The target was a DUF4296 domain-containing protein from Sphingobacteriaceae.

Target sequence: MKHIFILLLSIFMLTACRRHAAPEGILEEKQMVEVLTDLSVVDGYMATLLYSDTLRIQGKNYYATVYKNHNTSKAVFDKSMKYYSLQPVLLDSMYSKVSKRLEAKEKRLNKIYELEQRKKTLVK

Starting nanobody (VHH), numbered sequentially along the chain: QLQLVESGGGLVQAGGSLRLSCTASGSTRIMGWFRQGPGKEREFVAVIIWPLDRTYYVDSVKGRFTISRDNAKNTLYLQMNSLKSEDTAVYYCAALASYEDITVYWGKGTRVTVSS

Backbone model:
Amino acid sequence: MKHIFILLLSIFMLTACRRHAAPEGILEEKQMVEVLTDLSVVDGYMATLLYSDTLRIQGKNYYATVYKNHNTSKAVFDKSMKYYSLQPVLLDSMYSKVSKRLEAKEKRLNKIYELEQRKKTLVK
Amino acid sequence: QLQLVESGGGLVQAGGSLRLSCTASGSTRIMGWFRQGPGKEREFVAVIIWPLDRTYYVDSVKGRFTISRDNAKNTLYLQMNSLKSEDTAVYYCAALASYEDITVYWGKGTRVTVSS
Repeated sequence: MKHIFILLLSIFMLTACRRHAAPEGILEEKQMVEVLTDLSVVDGYMATLLYSDTLRIQGKNYYATVYKNHNTSKAVFDKSMKYYSLQPVLLDSMYSKVSKRLEAKEKRLNKIYELEQRKKTLVK
Repeated sequence: QLQLVESGGGLVQAGGSLRLSCTASGSTRIMGWFRQGPGKEREFVAVIIWPLDRTYYVDSVKGRFTISRDNAKNTLYLQMNSLKSEDTAVYYCAALASYEDITVYWGKGTRVTVSS
């Protein structure tokens, strides 16, 4: 009797942990955060290009590259976004992680840009 | 085709405030405000990027202007405070809709005049 309760409680705990596991054809939370982060980087770039059709055409390729780099597709991402949009508490947690990753990427890019400008000045 | 309709422009005294609105006919990812002053080229003012509502501003409006959106209404706002005569312009709403659509949609603009 007590051993059956302990076993059932353990199964319930395992099932509870797997409640956050994504259905088949949906990106897992960690993958979704990574894809959203890289798509958000491209969107930041695209936001600077509202006047340039030529550069936005090149930017479309950057979106495709994000999906390729994460071994996924626009179709899978769109289904995943629809799935997570129905879970607002989880989605807010994922967006918090995306925001932190974006901030870190922005700091690294600014540092790299400063170093490249210094190299151009020193070499010349 | 995405349609954008601006409103809220008008005449206001320097130091005053004005709130611009732009309603989109569908979902958008990137929305922004641009302005064109008399005899000047159209310039960037502010942009907001869904879903995190990341915002960027031209330096001349930082601390005075606030861009925001109401996702349920597909509506973009620009709260303009501490207005200066150099803010006088036609203000244009711009948007990108989906990741697969790189076409920029523009509104017809709304006029803002800041008097001394």

All structures and outcomes below are computational predictions, evaluated where the two proteins meet, and none was measured.

## Round 1: Ile30→Tyr

The binder's Ile30, which lay against the target's helical residues Asp43, Met46 and Ala47, was changed to tyrosine. The variant ranked far lower than the starting design, which remained the parent sequence. The complex could not be modelled with confidence, so it is only a guess that the ring was too bulky beside this helix.

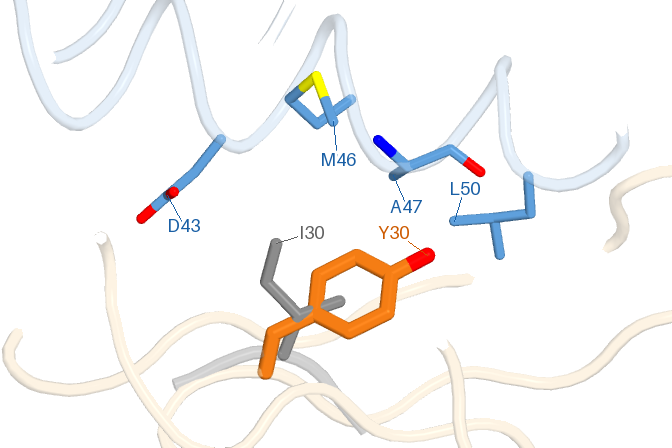
Ile30→Tyr, with the old side chain in gray, the new one in orange and target residues Asp43, Met46, Ala47 and Leu50 in blue. These views use one predicted model apiece and draw its polar contacts as dashes; the discussion ignores those that don't recur across predictions.

## Round 2: Ile102→Gly

Binder Ile102 touched target Met46, Arg56, Ile57 and Lys60 and made a backbone hydrogen bond to Arg56. Replacing it with glycine left the ranking about level, and the parent sequence was kept. Of those contacts only the backbone bond survived, and binder Tyr99 also lost target Phe77. The isoleucine side chain apparently contributed less than its contacts suggested.

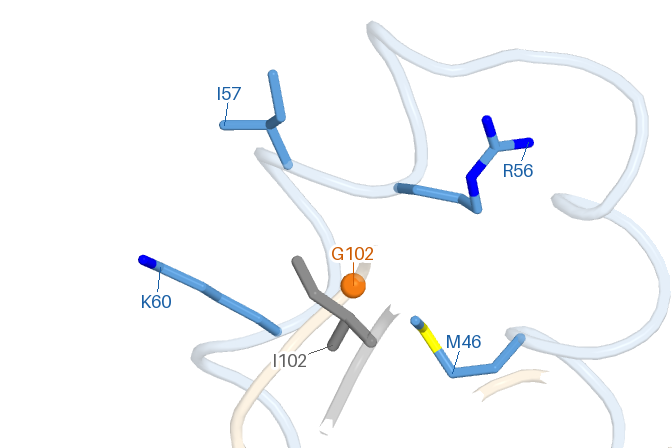
Ile102→Gly, shown with target Met46, Arg56, Ile57 and Lys60.

## Round 3: Ala94→Phe

Phenylalanine replaced binder Ala94, which only grazed Leu50 in a target loop. The predicted effect was neutral, and the edit was set aside. The ring settled against Leu50 while binder Val104 lost its contact there, so one hydrophobic contact may simply have replaced another.

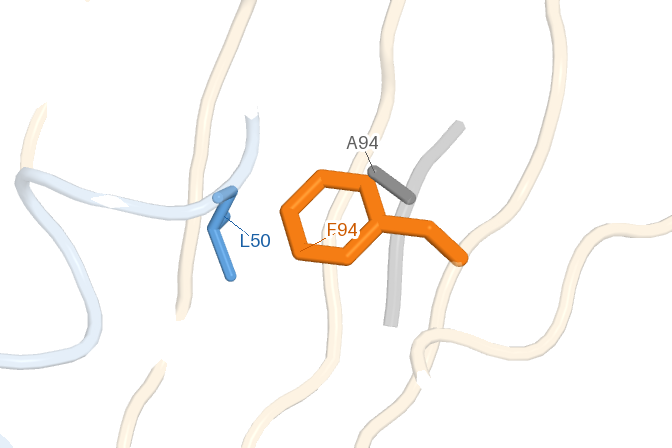
Ala94→Phe beside target Leu50.

## Round 4: Ile102→Glu

Binder Ile102, still against target Met46, Arg56, Ile57 and Lys60, was next changed to glutamate. This variant ranked alongside the parent sequence and was not kept. Glu102 retained the backbone bond to Arg56 and formed a salt bridge with Lys60, which perhaps offset the hydrophobic contacts it gave up.

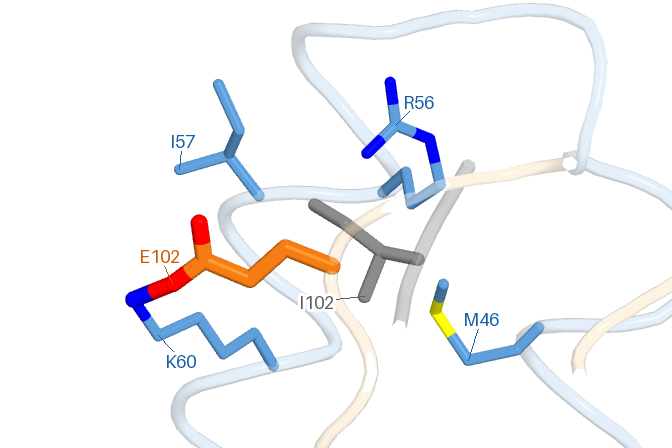
Ile102→Glu among target Met46, Arg56, Ile57 and Lys60.

## Round 5: Ile49→Leu

Binder Ile49, resting on target Asp43 and Ala47, became its isomer leucine. Predicted binding hardly changed, so isoleucine stayed. Leu49 kept Asp43 but lost Ala47, suggesting that this position tolerated a small change in shape.

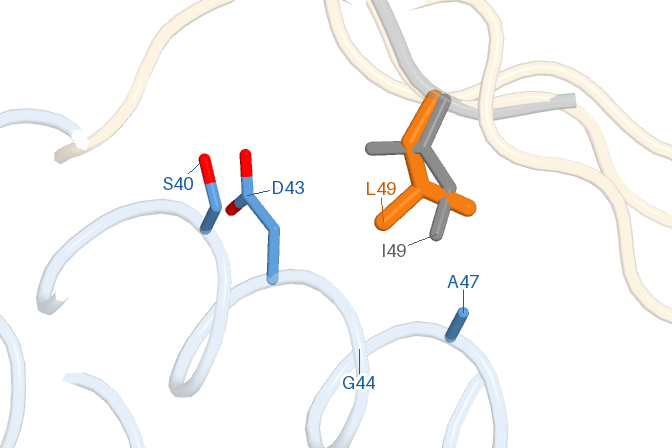
Ile49→Leu with target Ser40, Asp43, Gly44 and Ala47.

## Round 6: Leu96→Val

Binder Leu96, in contact with the target's loop residue Leu50, was shortened to valine. The variant ranked higher and became the parent sequence. Val96 still reached Leu50, and binder Tyr99 gained a hydrogen bond to target Asp43. The smaller side chain may have let the binder's loop sit more favorably against the helix.

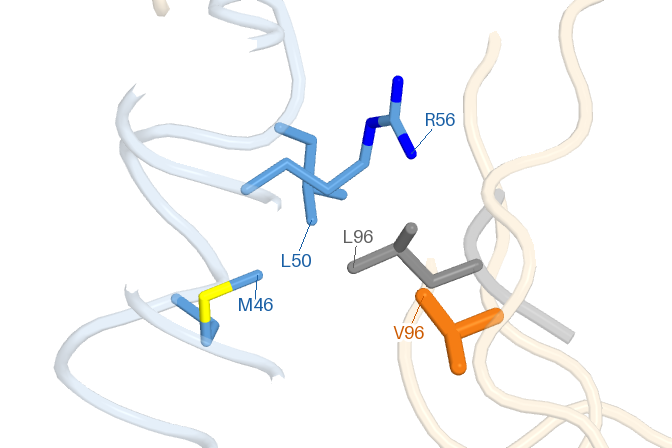
Leu96→Val with target Met46, Leu50 and Arg56.

## Round 7: Tyr99→Arg

Arginine replaced binder Tyr99, which had contacted target Leu39, Asp43, Tyr63 and Phe77 and hydrogen-bonded to Asp43. The result was predicted to bind more tightly and was carried forward.

Arg99 stayed against Leu39 and Tyr63 and formed a salt bridge with Asp43, while binder Glu100 gained one with target Lys74. The charge pairing probably outweighed the loss of Phe77, along with the contacts of binder Phe44 with target Thr48 and binder Val96 with target Leu50.

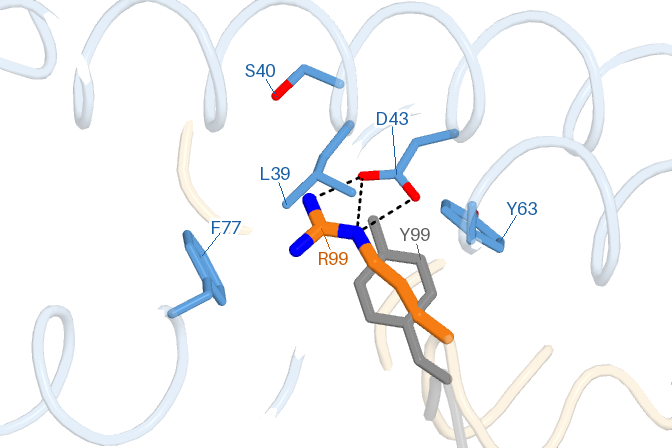
Tyr99→Arg, with the old binder overlaid on the new pose and target Leu39, Ser40, Asp43, Tyr63 and Phe77 drawn.

## Round 8: Tyr56→Phe

Binder Tyr56, hydrogen-bonded to Glu106 on a target helix, lost its hydroxyl in an edit to phenylalanine. The ranking was essentially unchanged, and tyrosine was retained. Phe56 gave up the bond and leaned on target Gly44 instead. Either the bond was worth little or the new contact made up for it.

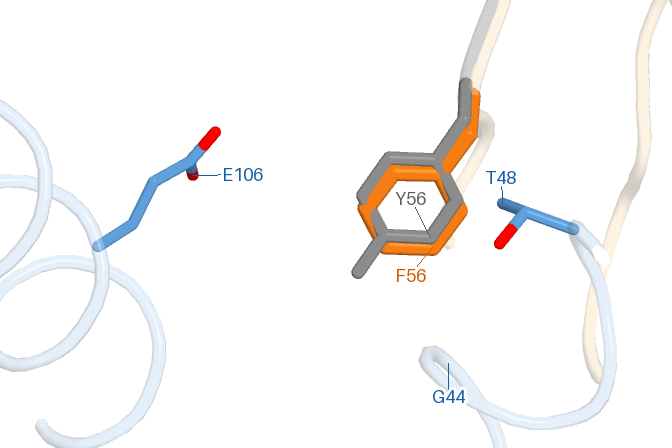
Tyr56→Phe with target Gly44, Thr48 and Glu106.

## Round 9: Ala94→Asp

Binder Ala94, at the fringe of target Leu50, was changed to aspartate. There was no clear predicted effect, and the parent sequence stood. Asp94 only brushed target Tyr51, so its charge was probably too peripheral to matter at the interface.

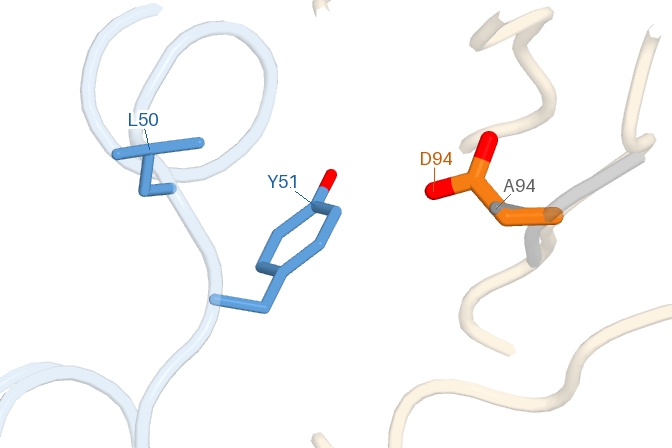
Ala94→Asp near target Leu50 and Tyr51.

## Round 10: Val104→Ala

Binder Val104, which sat against target Leu50, was trimmed to alanine. This design was expected to be a much stronger binder and became the parent sequence.

Ala104 itself made only glancing contact with target Leu50 and Arg56. Elsewhere, binder Ile30 gained target Met46, binder Val96 regained Leu50, and binder Glu100 formed a backbone hydrogen bond to target Lys60. Removing bulk likely allowed the surrounding residues to seat better.

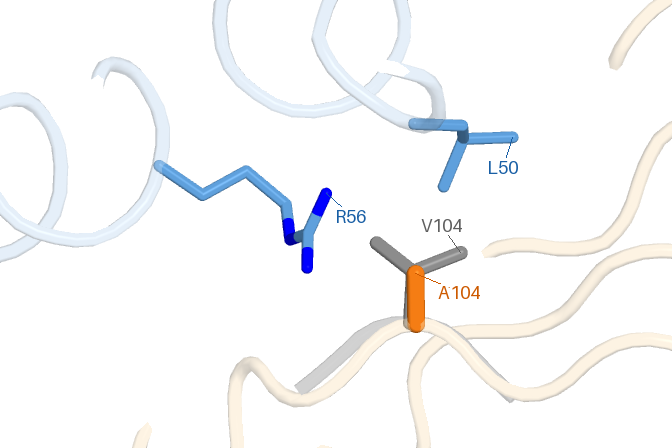
Val104→Ala beside target Leu50 and Arg56.

## Round 11: Pro51→Phe

Phenylalanine replaced binder Pro51, which touched Tyr95 on a target helix. The predicted effect was negative, so proline stayed. Phe51 reached target Ser40 and Val98 as well as Tyr95, and binder Glu100 no longer lay near the like charge of target Asp78. These seemingly favorable changes do not explain the drop, though proline's rigidity may have helped shape the binder's loop.

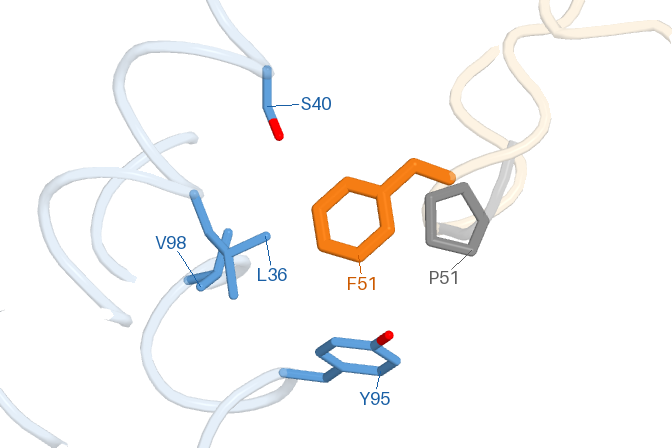
Pro51→Phe with target Leu36, Ser40, Tyr95 and Val98.

## Round 12: Glu100→Asp

Binder Glu100 lay along target Lys74 in a salt bridge, made a backbone bond to Lys60 and sat near the negatively charged Asp78. Shortening it to aspartate left predicted binding about the same, and the edit was not kept. Asp100 preserved the bridge and the backbone bond. Reduced packing against Lys74 may have been balanced by less repulsion from Asp78.

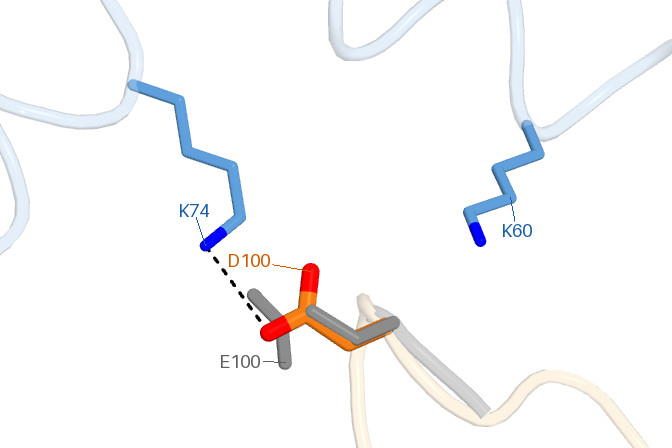
Glu100→Asp with target Lys60 and Lys74.

## Round 13: Arg99→Trp

Binder Arg99, salt-bridged to target Asp43 and resting on Leu39 and Tyr63, was changed to tryptophan. The variant was predicted to bind far more weakly and was dropped.

Trp99 touched Leu39, Tyr63 and Phe77 but offered Asp43 only a hydrogen bond. Binder Ile30 shifted from target Met46 to Asp43, and binder Ala104 gained target Arg56. Binder Ile49 lost target Ala47, and binder Glu100 lost its backbone bond to Lys60. Aromatic contact apparently could not make up for the missing salt bridge and altered seating.

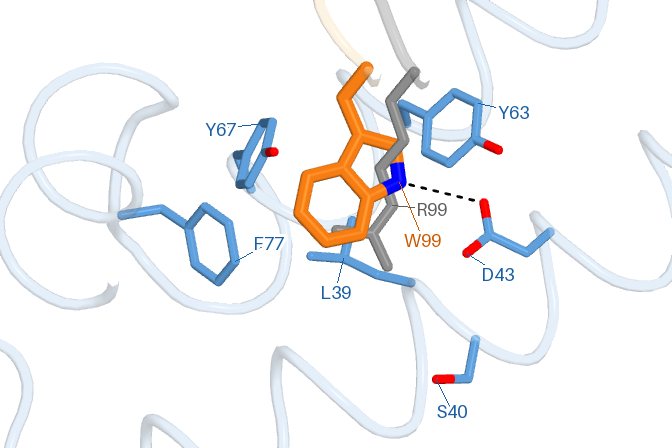
Arg99→Trp with target Leu39, Ser40, Asp43, Tyr63, Tyr67 and Phe77.

## Round 14: Arg99→Lys

Lysine, also positively charged, replaced binder Arg99 at its site by target Leu39, Asp43 and Tyr63. It ranked far lower, and arginine stayed.

Lys99 found no consistent partner on the target. Binder Ile30 exchanged target Met46 and Leu50 for Asp43, and binder Glu100 lost its bond to Lys60, although binder Phe34 gained target Thr48 and Tyr51. Charge alone seemed insufficient, perhaps because lysine lacks the reach and flat, hydrogen-bonding head of arginine.

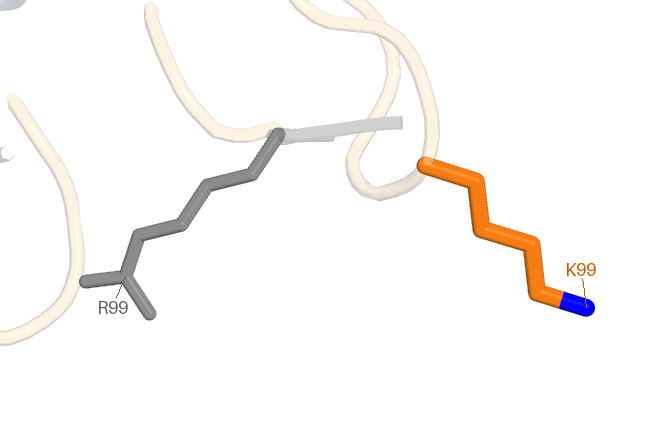
Arg99→Lys, with the old binder overlaid on the new pose and no target residue near enough to draw.

## Round 15: Tyr56→His

Binder Tyr56, the hydrogen-bond partner of target Glu106, was changed to histidine. The predicted effect was negligible, leaving the parent sequence in place. His56 made no lasting target contact. Taken with the phenylalanine result, this suggested that the position contributed little.

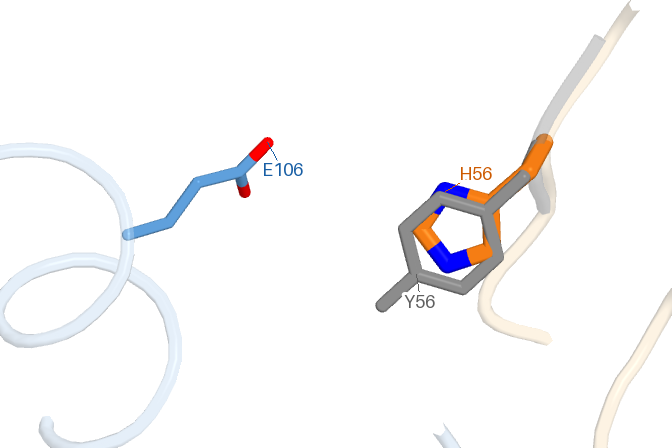
Tyr56→His beside target Glu106.

## Round 16: Arg99→Phe

Phenylalanine replaced binder Arg99, which paired with target Asp43 and touched Leu39 and Tyr63. A much weaker binder was expected from this edit, and it was not carried forward.

Phe99 contacted target Tyr63 and Phe77 but did not engage Asp43. Binder Arg29 gained a hydrogen bond to Tyr63, and binder Ala104 reached target Arg56. Once again, binder Ile30 traded Met46 and Leu50 for Asp43, and binder Glu100 lost its bond to Lys60. Similar shifts followed every replacement of Arg99, suggesting that it helped position the wider interface.

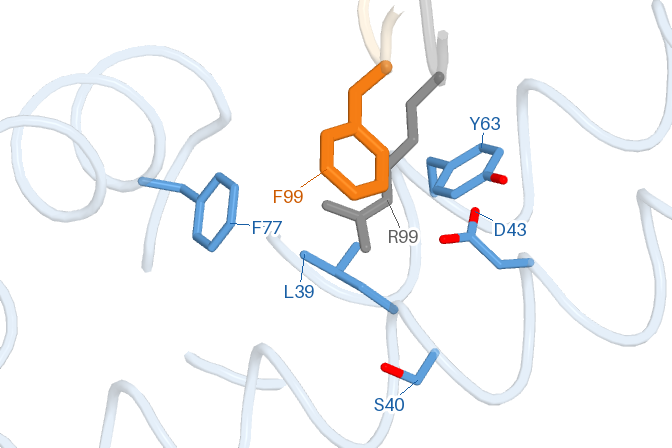
Arg99→Phe with target Leu39, Ser40, Asp43, Tyr63 and Phe77.

## The final design

The best design was the one from round 10, carrying Leu96→Val, Tyr99→Arg and Val104→Ala. It ranked far higher than the start, and its interface was predicted with confidence.

Final sequence: QLQLVESGGGLVQAGGSLRLSCTASGSTRIMGWFRQGPGKEREFVAVIIWPLDRTYYVDSVKGRFTISRDNAKNTLYLQMNSLKSEDTAVYYCAAVASREDITAYWGKGTRVTVSS

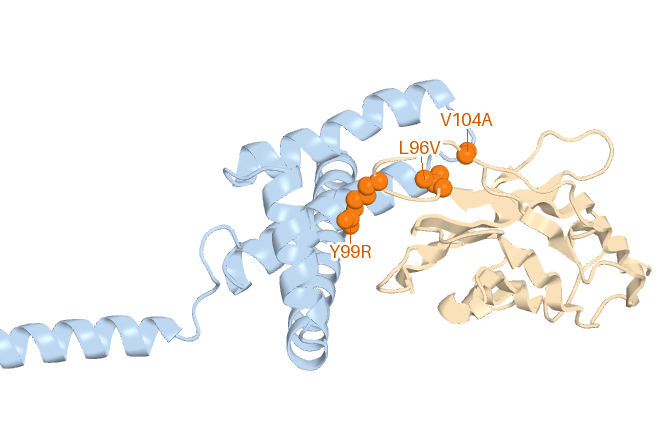
The whole final complex, with the target in pale blue, the binder in pale orange and side chains that differ from the start as orange spheres.

## What the predictions favored

The clearest preference was for arginine at binder position 99, paired with target Asp43 and lying against Leu39 and Tyr63. Tyrosine ranked lower there, and tryptophan, phenylalanine and lysine far lower. Around target Leu50, the predictions favored compact nonpolar side chains: valine at binder position 96 and especially alanine at 104.

Binder Ile30 covered target Met46, Ala47 and Leu50, while binder Pro51 met target Tyr95. Either acidic residue at binder position 100 paired with target Lys74. Binder positions 49, 56, 94 and 102 tolerated the edits tried without gain. Other modelled contacts went untested, including the salt bridges from binder Arg29 and Arg54 to target Asp43 and Glu106, respectively, and binder Leu52 against target Tyr95, Val98 and Ser99.

Overall, the predictions favored an arginine anchor on target Asp43 with modestly sized hydrophobic residues nearby. They argued against replacing that arginine, and against putting tyrosine at binder position 30 or phenylalanine at 51.